Designing a minibinder against PatD

The site on PatD, a heterocyst frequency control protein from Planktothricoides, poses a problem of mixed chemistry. Its helices expose methionine, phenylalanine and leucine among small hydroxyl side chains, with lysine and arginine at the edges. A binder has to cover the greasy parts while accommodating the polar ones.

Target sequence: MSEIHYPQYLSFQQSLEEIHNTIAQFNSQSELNQTALLAALSQVQELFKQEILTINLDELPKERISLVQSYRTEMHKHLSLLTTDVMFFQTARQPTTKQQRLAQISDRLGILIRYCDVLLE

Starting binder, 79 residues: DNTPYVLEYYLVNDDDDDEEEKAEAGKKYDDDDELRDLLTVKKNSTVTAVLEYADGEKYKVTRKWDSDDDMVTSDVKEL

Computed backbone of the complex, before any changes:
């Protein structure tokens, strides 16, 4: 029986992990490149739209389809909330507030990464 | 100190049989939750706001519901 694979979830997860690691490294030793961060965040939104939302699930067993749809719905919600996190990061005027908003972005990326783990099992 | 003054605000509902333009100018938001609520985009709507912060920095925020994808797009432009 051949495996049904959706490499799009791995690609999406890897894109999220790259951003998540970049944010973590800023807090340790690297300067944050905000322009590159914002571009990368915009690109993962587009990747979800073009690659994840377009996956045809008809080949999956019925119970698997239900699981996948539930997790895609949650990822969709968190990506919309991510746009709010990014807006508040971009408009933060105080350094401590900006750091707090960056941590909120990082936390949400962690949630999305863990959802991808479930979909990849 | 991270609380903006709203210079301009427009809400447009794309559903609409009443294309309503709403302006809520001249308010200061002292609470991130109130500002979040103001800038929350409902299904089939677009919010545009011009925010001024205490240091004089201004931002134009445009947030739009994309009905094809059920996703929010958000753009922040420093003025």
């Amino acid at each position: 029986m051949s495996e049904i694979h959706y490499p799009q979830y791995l690609s999406f997860q890897q894109s999220l992990e790259e951003i998540h690691n970049t944010i973590a490294q800023f807090n340790s030793q690297s300067e944050l490149n905000q322009t590159a961060l914002l571009a990368a965040l915009s690109q993962v939104q587009e990747l979800f739209k073009q690659e994840i939302l377009t996956i045809n699930l008809d080949e999956l067993p019925k119970e698997r389809i239900s699981l996948v749809q539930s997790y895609r719905t949650e990822m969709h919600k968190h990506l919309s909330l991510l746009t709010t996190d990014v807006m508040f990061f971009q408009t933060a005027r105080q350094p401590t507030t900006k750091q707090q908003r960056l941590a909120q972005i990082s936390d949400r990326l962690g949630i999305l990464i863990r959802y991808c783990d479930v979909l990849l099992e | 100190d991270n609380t903006p003054y709203v210079l301009e605000y427009y809400l447009v509902n794309d559903d609409d049989d009443d294309e309503e333009e709403k302006a809520e100018a001249g308010k200061k938001y002292d609470d991130d939750d109130e500002l979040r609520d103001l800038l929350t985009v409902k299904k089939n709507s677009t919010v545009t706001a011009v925010l001024e912060y205490a240091d004089g920095e201004k931002y134009k925020v445009t947030r739009k519901w994309d009905s094809d994808d059920d996703m929010v797009t958000s753009d922040v432009k420093e003025l």

All structures and binding outcomes here are computed, not measured. Each mutant is built on the best design so far and compared with it, and its mutations are kept only if it comes out ahead. Mutations are always in the binder.

The first mutant carries K27Q and D69L. K27 has no lasting contact with the target, while loop residue D69 forms a salt bridge with target K49 and a backbone hydrogen bond to target H76. Modelling suggests roughly unchanged binding, so the starting design stays. Q27 remains out of contact, and L69 keeps the backbone bond and packs against target E46 and K49. Nonpolar contact may make up for the lost charge pair.

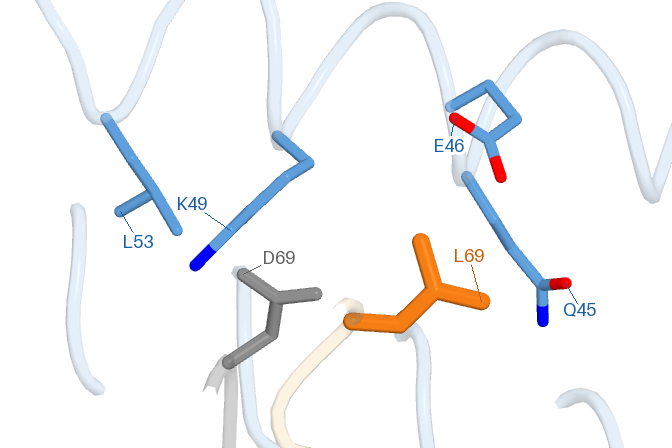
D69L near target Q45, E46, K49 and L53, with the old side chain gray, the new one orange and target residues blue. Dashes in these pictures mark polar contacts in a single prediction; the text goes by what most predictions agree on, which may be fewer bonds.

Next come N2Q and V76Q. Loop residue N2 hydrogen-bonds to the backbone of target R93 and Q94, and strand residue V76 rests on target M87 and Q90. The pair is predicted to be very unfavorable for binding, and the model finds no reliable placement. Glutamine may be too long for the first site or too polar for the second.

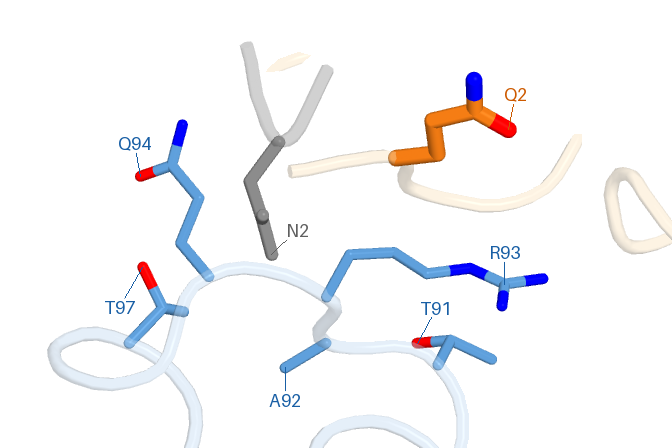
N2Q beside target T91, A92, R93, Q94 and T97.

D55E, D69Y, D70L and M71T go in together. D55 pairs with target R93, D69 with target K49, the D70 backbone bonds to target H76, and M71 lies on target H76 and L79. The modelled complex appears far less stable, with no dependable pose. Changing three consecutive contact residues may disturb that edge of the interface.

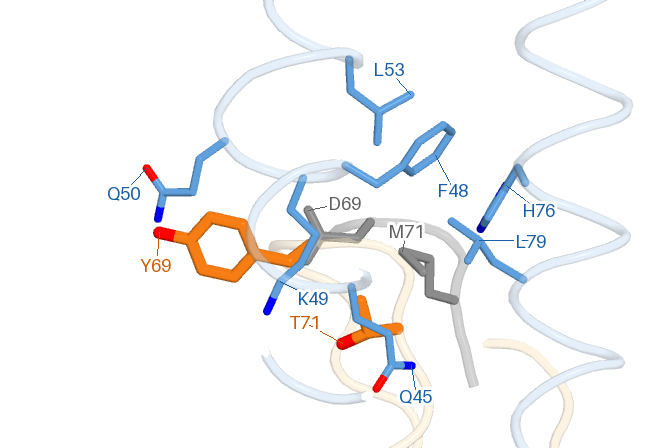
M71T and D69Y near target K49, H76 and L79.

D32E, L35M, D55I and D70S alter the salt bridges from D32 and D55 to target R101 and R93, the packing of L35 on target F88, and the residue 70 link to target H76. In silico, this looks like a large downgrade, and the binder's position becomes uncertain. Isoleucine cannot pair with arginine, which is one possible cause.

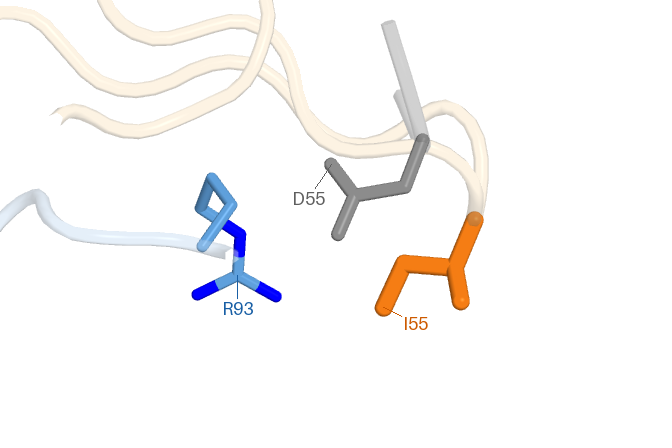
D55I near target R93, overlaid on the earlier pose.

D32P and D69E replace the aspartates paired with target R101 and K49. With both in place, the binder is predicted to bind much more loosely and has no clear pose. Glutamate keeps its charge, so suspicion falls more on proline, which removes a salt bridge and may distort the helix.

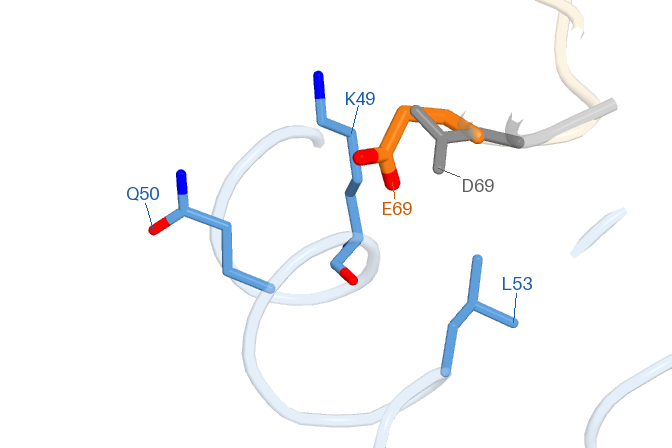
D69E near target K49, Q50 and L53, overlaid on the earlier pose.

The next mutant combines R36S, D55S, R63I and M71E. R36 lies across target T84 and F88, R63 hydrogen-bonds to target T83 and T84, D55 pairs with target R93, and M71 covers target H76 and L79. The computed binding is far less favorable, with no convincing placement. Losing both polar and nonpolar contacts along the interface probably costs too much.

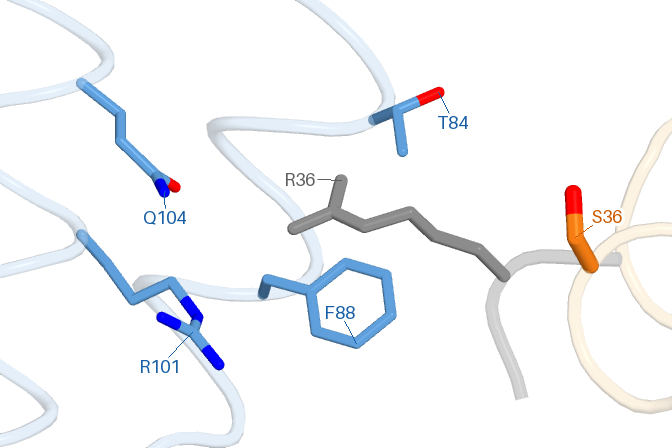
R36S near target T84 and F88, overlaid on the earlier pose.

R36W and Y59D change the helix residue on target T84 and F88 and the strand tyrosine that packs on target T91 and R93 and hydrogen-bonds to the latter. Modelling suggests much poorer binding and leaves the pose unresolved. Tryptophan may crowd its site, and aspartate offers little packing surface despite the arginine nearby.

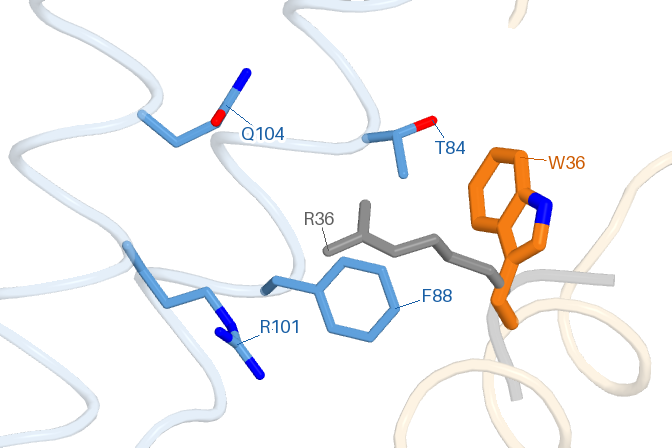
R36W near target T84, F88, R101 and Q104.

N2M and R63E replace the hydrogen-bonding partners of the target's R93–Q94 loop and of its T83 and T84. This is predicted to be strongly unfavorable. M2 touches only target T97, E63 keeps a bond to target T84 but not T83, and binder D69 loses its bond to target H76. A few new packing contacts and a hydrogen bond elsewhere apparently do not compensate.

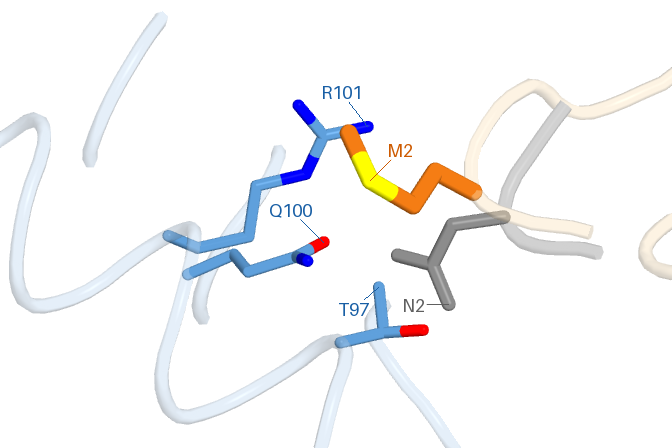
N2M near target T97, Q100 and R101, with the old binder overlaid on the new pose.

D55N and V76A act on the salt bridge to target R93 and the packing on target M87 and Q90. The predicted complex appears much less stable and has no well-defined arrangement. Both mutations are modest, so the charge, the valine's bulk, or both may matter.

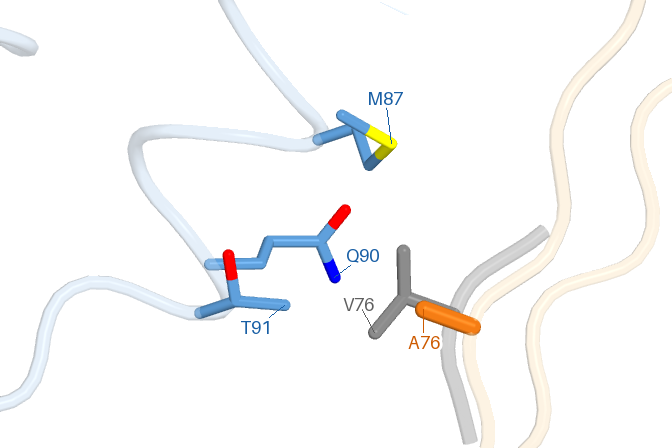
V76A near target M87, Q90 and T91, overlaid on the earlier pose.

D32P and D69E return alongside R36Q and R63F, changing the partners of target R101 and K49 and the two arginines on target T84. In silico, this looks like a severe downgrade, without a trustworthy pose. D32P and D69E already fare badly together, so little is learned about the arginines.

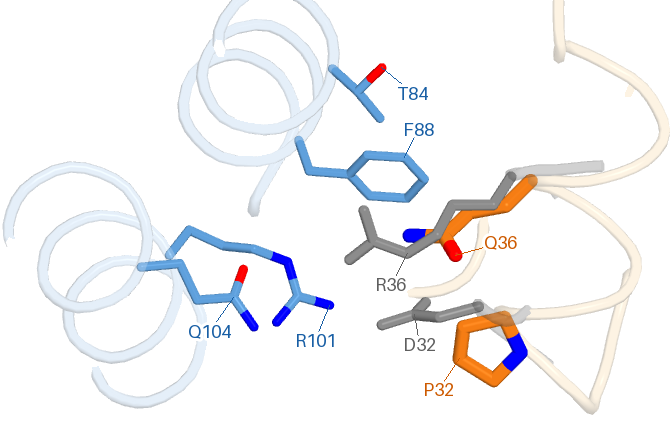
R36Q and D32P near target T84, F88 and R101, overlaid on the earlier pose.

N2Q, Y53Q, Y59Q and D66Q follow. N2 and both tyrosines gather around target R93, with the tyrosines also on target T91, while D66 makes no regular contact. The binder is expected to bind far more loosely, and its placement is unclear. Flexible polar chains probably make a poor substitute for the packing of two rings.

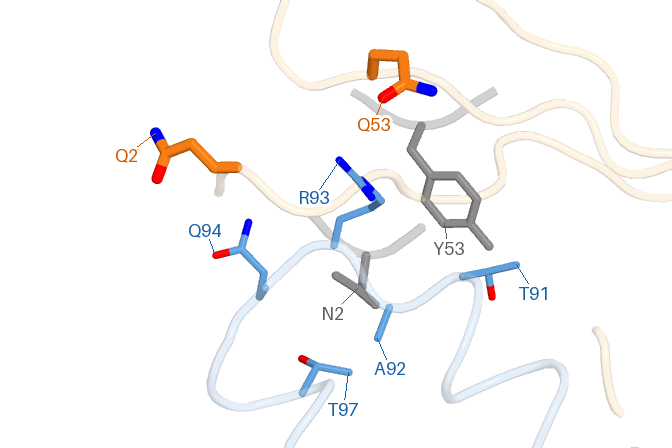
N2Q and Y53Q beside the target's T91–T97 stretch, overlaid on the earlier pose.

Among P4I, D18E, K42P and M71F, only the last changes a contact residue, the methionine on target H76 and L79. The modelled mutant binds much less favorably and settles into no reliable pose. A rigid ring may fit poorly there, though the three loop mutations could also affect the fold.

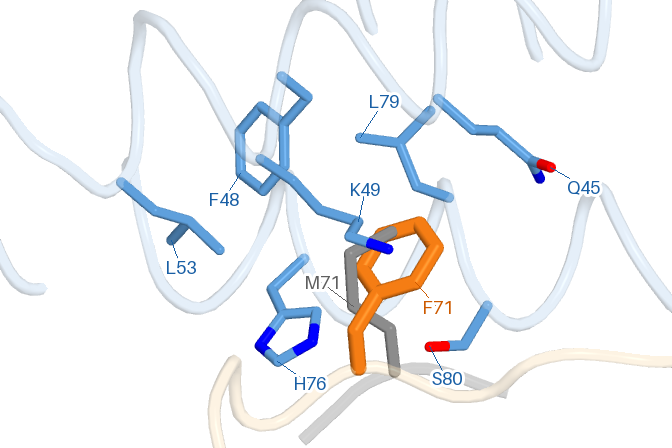
M71F near target H76, L79 and S80.

N2D and R63K change the hydrogen-bonding residues at target R93 and Q94 and at target T83 and T84. Modelling suggests far poorer binding, with no secure placement. Aspartate lacks asparagine's donor group, and lysine lacks arginine's spread of donors, so either could break those bonds.

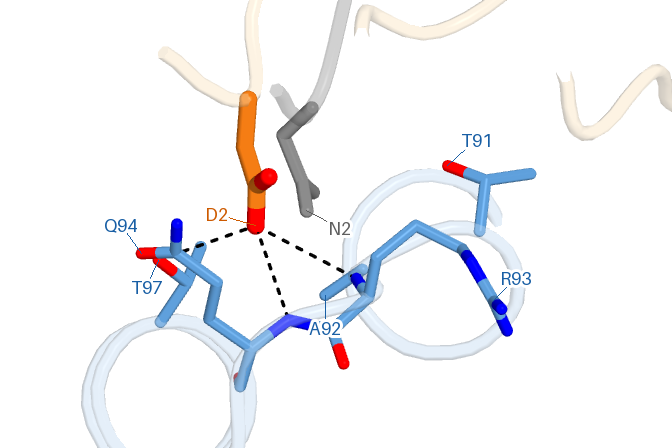
N2D beside target A92, R93, Q94 and T97.

R36S, E57K, R63I and M71D replace side chains that rest on target F88, R93, T84 and L79, respectively. The set is predicted to be highly unfavorable, and the pose is indeterminate. Besides removing two arginines, it would put a positive charge beside target R93 and a negative one on a greasy patch.

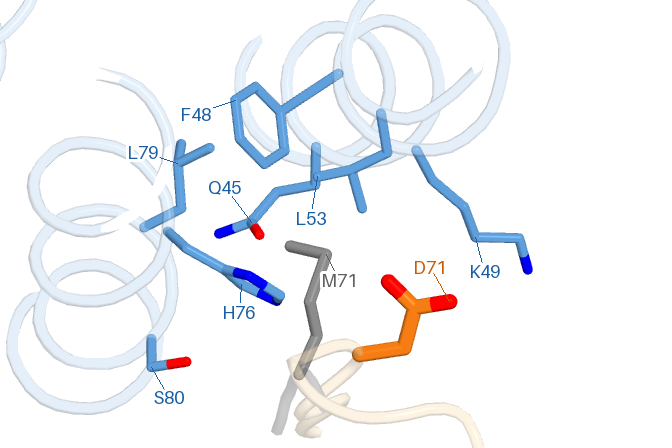
M71D near target H76 and L79, overlaid on the earlier pose.

Next are V12Y, E57T, M71I and S74A. V12 is out of contact, E57 leans on target R93, M71 sits on target H76 and L79, and S74 grazes target T83 and M87. The computed complex appears far less stable. T57 hydrogen-bonds to target R93, I71 trades target L79 for K49 and L53, and A74 touches target T83. Binder Y59 stops packing on target R93, and binder D69 loses its bond to target H76. The contacts alone do not explain so large a drop.

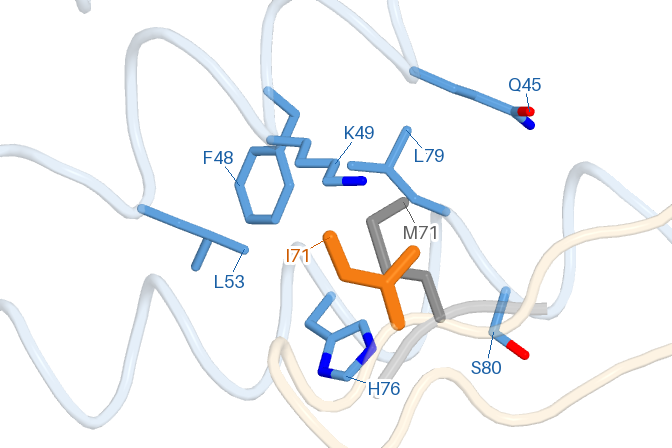
M71I among target K49, L53, H76 and L79.

K42P, V61L, D69L and D70M form the next mutant. K42 lies in a loop without target contact, V61 packs on target M87, D69 pairs with target K49, and the backbones of D69 and D70 bond to target H76. In silico, this looks like an upgrade, and all four carry into the new best design so far. L69 packs on target Q45 and K49, both backbone bonds persist, and binder R63 reaches target M87. L61 only brushes target M87 and T91, and P42 touches nothing. D69L and K42P have both appeared without a gain, so the benefit may come from V61L, D70M or the combination.

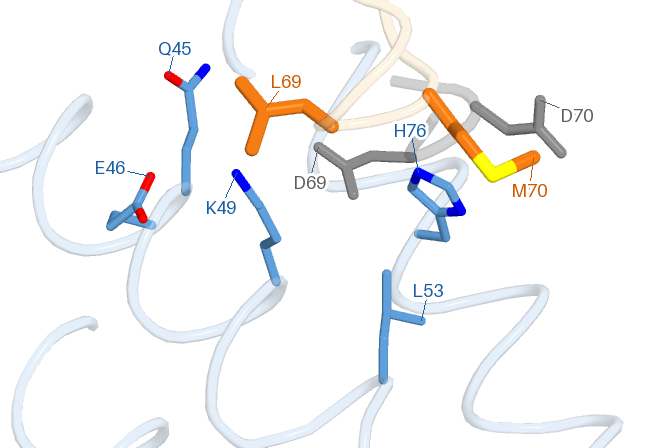
D69L and D70M near target Q45, K49 and H76.

On this new background, E21D changes a loop residue with no regular contact, and R36A shortens the arginine lying on target F88. The binder is predicted to bind much more loosely, with no firm pose. The likelier cause is R36A, since alanine cannot cover the ring as a long side chain does.

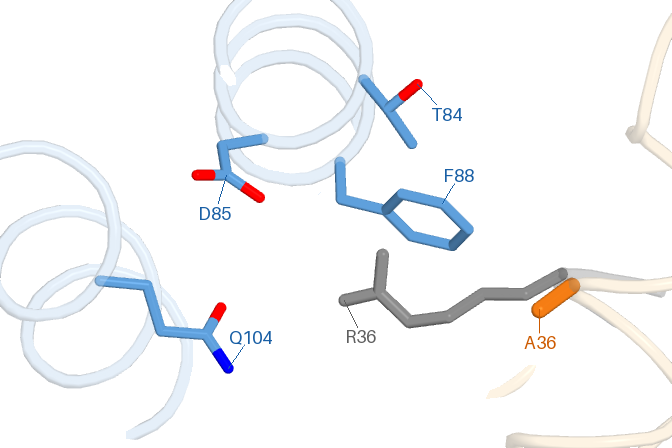
R36A near target T84 and F88, overlaid on the earlier pose.

N2Y, L39M, Y59W and V76T come next. N2 bonds to the backbone of target T91, R93 and Q94, L39 skims target M87 and F88, Y59 contacts target T91 and R93, and V76 packs on target M87 and Q90. In the model, this mutant binds less favorably. M39 packs on target M87 and T76 hydrogen-bonds to target Q90, but Y2 only rests against the target loop and W59 loses contact. The lost bonds and packing around that loop probably outweigh the gains.

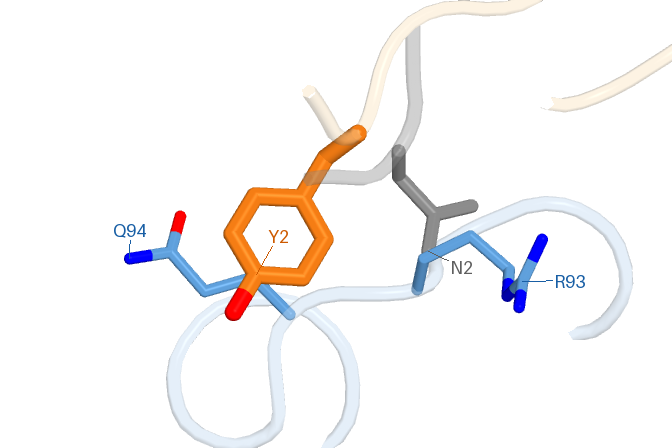
N2Y near target R93 and Q94, with the old binder overlaid on the new pose.

E57V and Y59L change two strand residues that pack on target R93, with Y59 also hydrogen-bonding to it and touching target T91. Modelling suggests better binding, and both are kept. V57 still packs on target R93, while L59 and binder L61 pack on target T91 and binder Y53 leaves it. Compact nonpolar side chains may suit the threonine's methyl group and the arginine's hydrocarbon stem, even at the cost of hydrogen bonds. Neither mutation is tested alone.

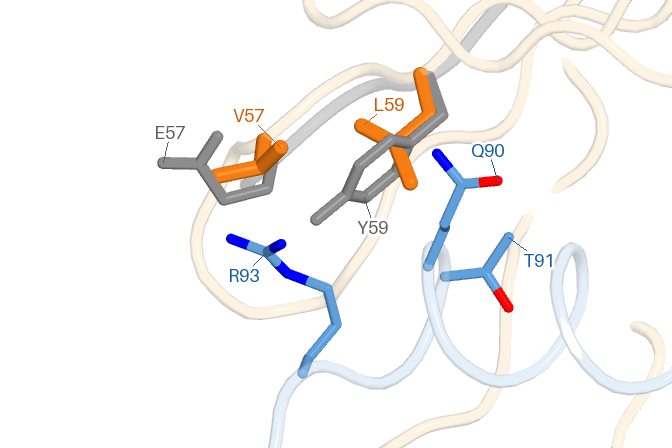
Y59L and E57V near target Q90, T91 and R93.

This mutant is the overall best, carrying K42P, E57V, Y59L, V61L, D69L and D70M. It is predicted to bind far better than the start, with a confidently modelled interface.

Final binder: DNTPYVLEYYLVNDDDDDEEEKAEAGKKYDDDDELRDLLTVPKNSTVTAVLEYADGVKLKLTRKWDSDLMMVTSDVKEL

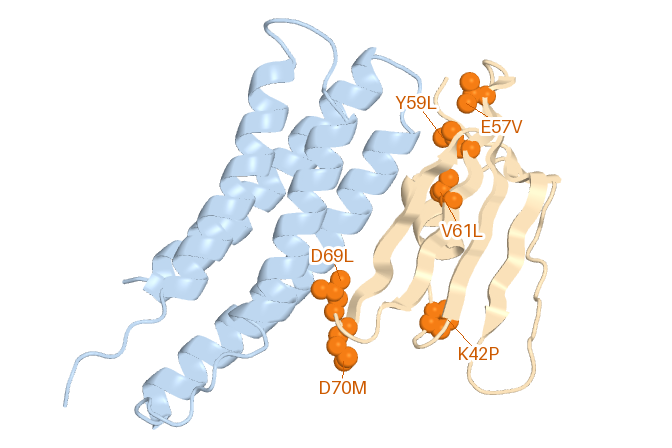
The final complex, with the target pale blue, the binder pale orange and changed side chains as orange spheres.

The predictions favor a nonpolar strand surface framed by polar anchors. Moderate aliphatic side chains at binder positions 57, 59 and 61 cover target R93, T91 and M87, with Y53 also on target R93 and V76 on target Q90. Binder L35 and the long R36 cover target F88, and the flexible M71 lies on target L79 and S80. Leucine can replace the acid at binder position 69 beside target K49, with the backbone of 69 and 70 still bonded to target H76.

The anchors to preserve are binder N2 on the backbone of the target's R93 loop, R63 on target T84, and the aspartates D32 and D55 opposite target R101 and R93. Every mutant that alters one of these, or R36, M71 or V76, is predicted to bind worse, as are those with aspartate, glutamine or tryptophan at 59. Such changes are best avoided, although each comes with other mutations and its individual cost is uncertain.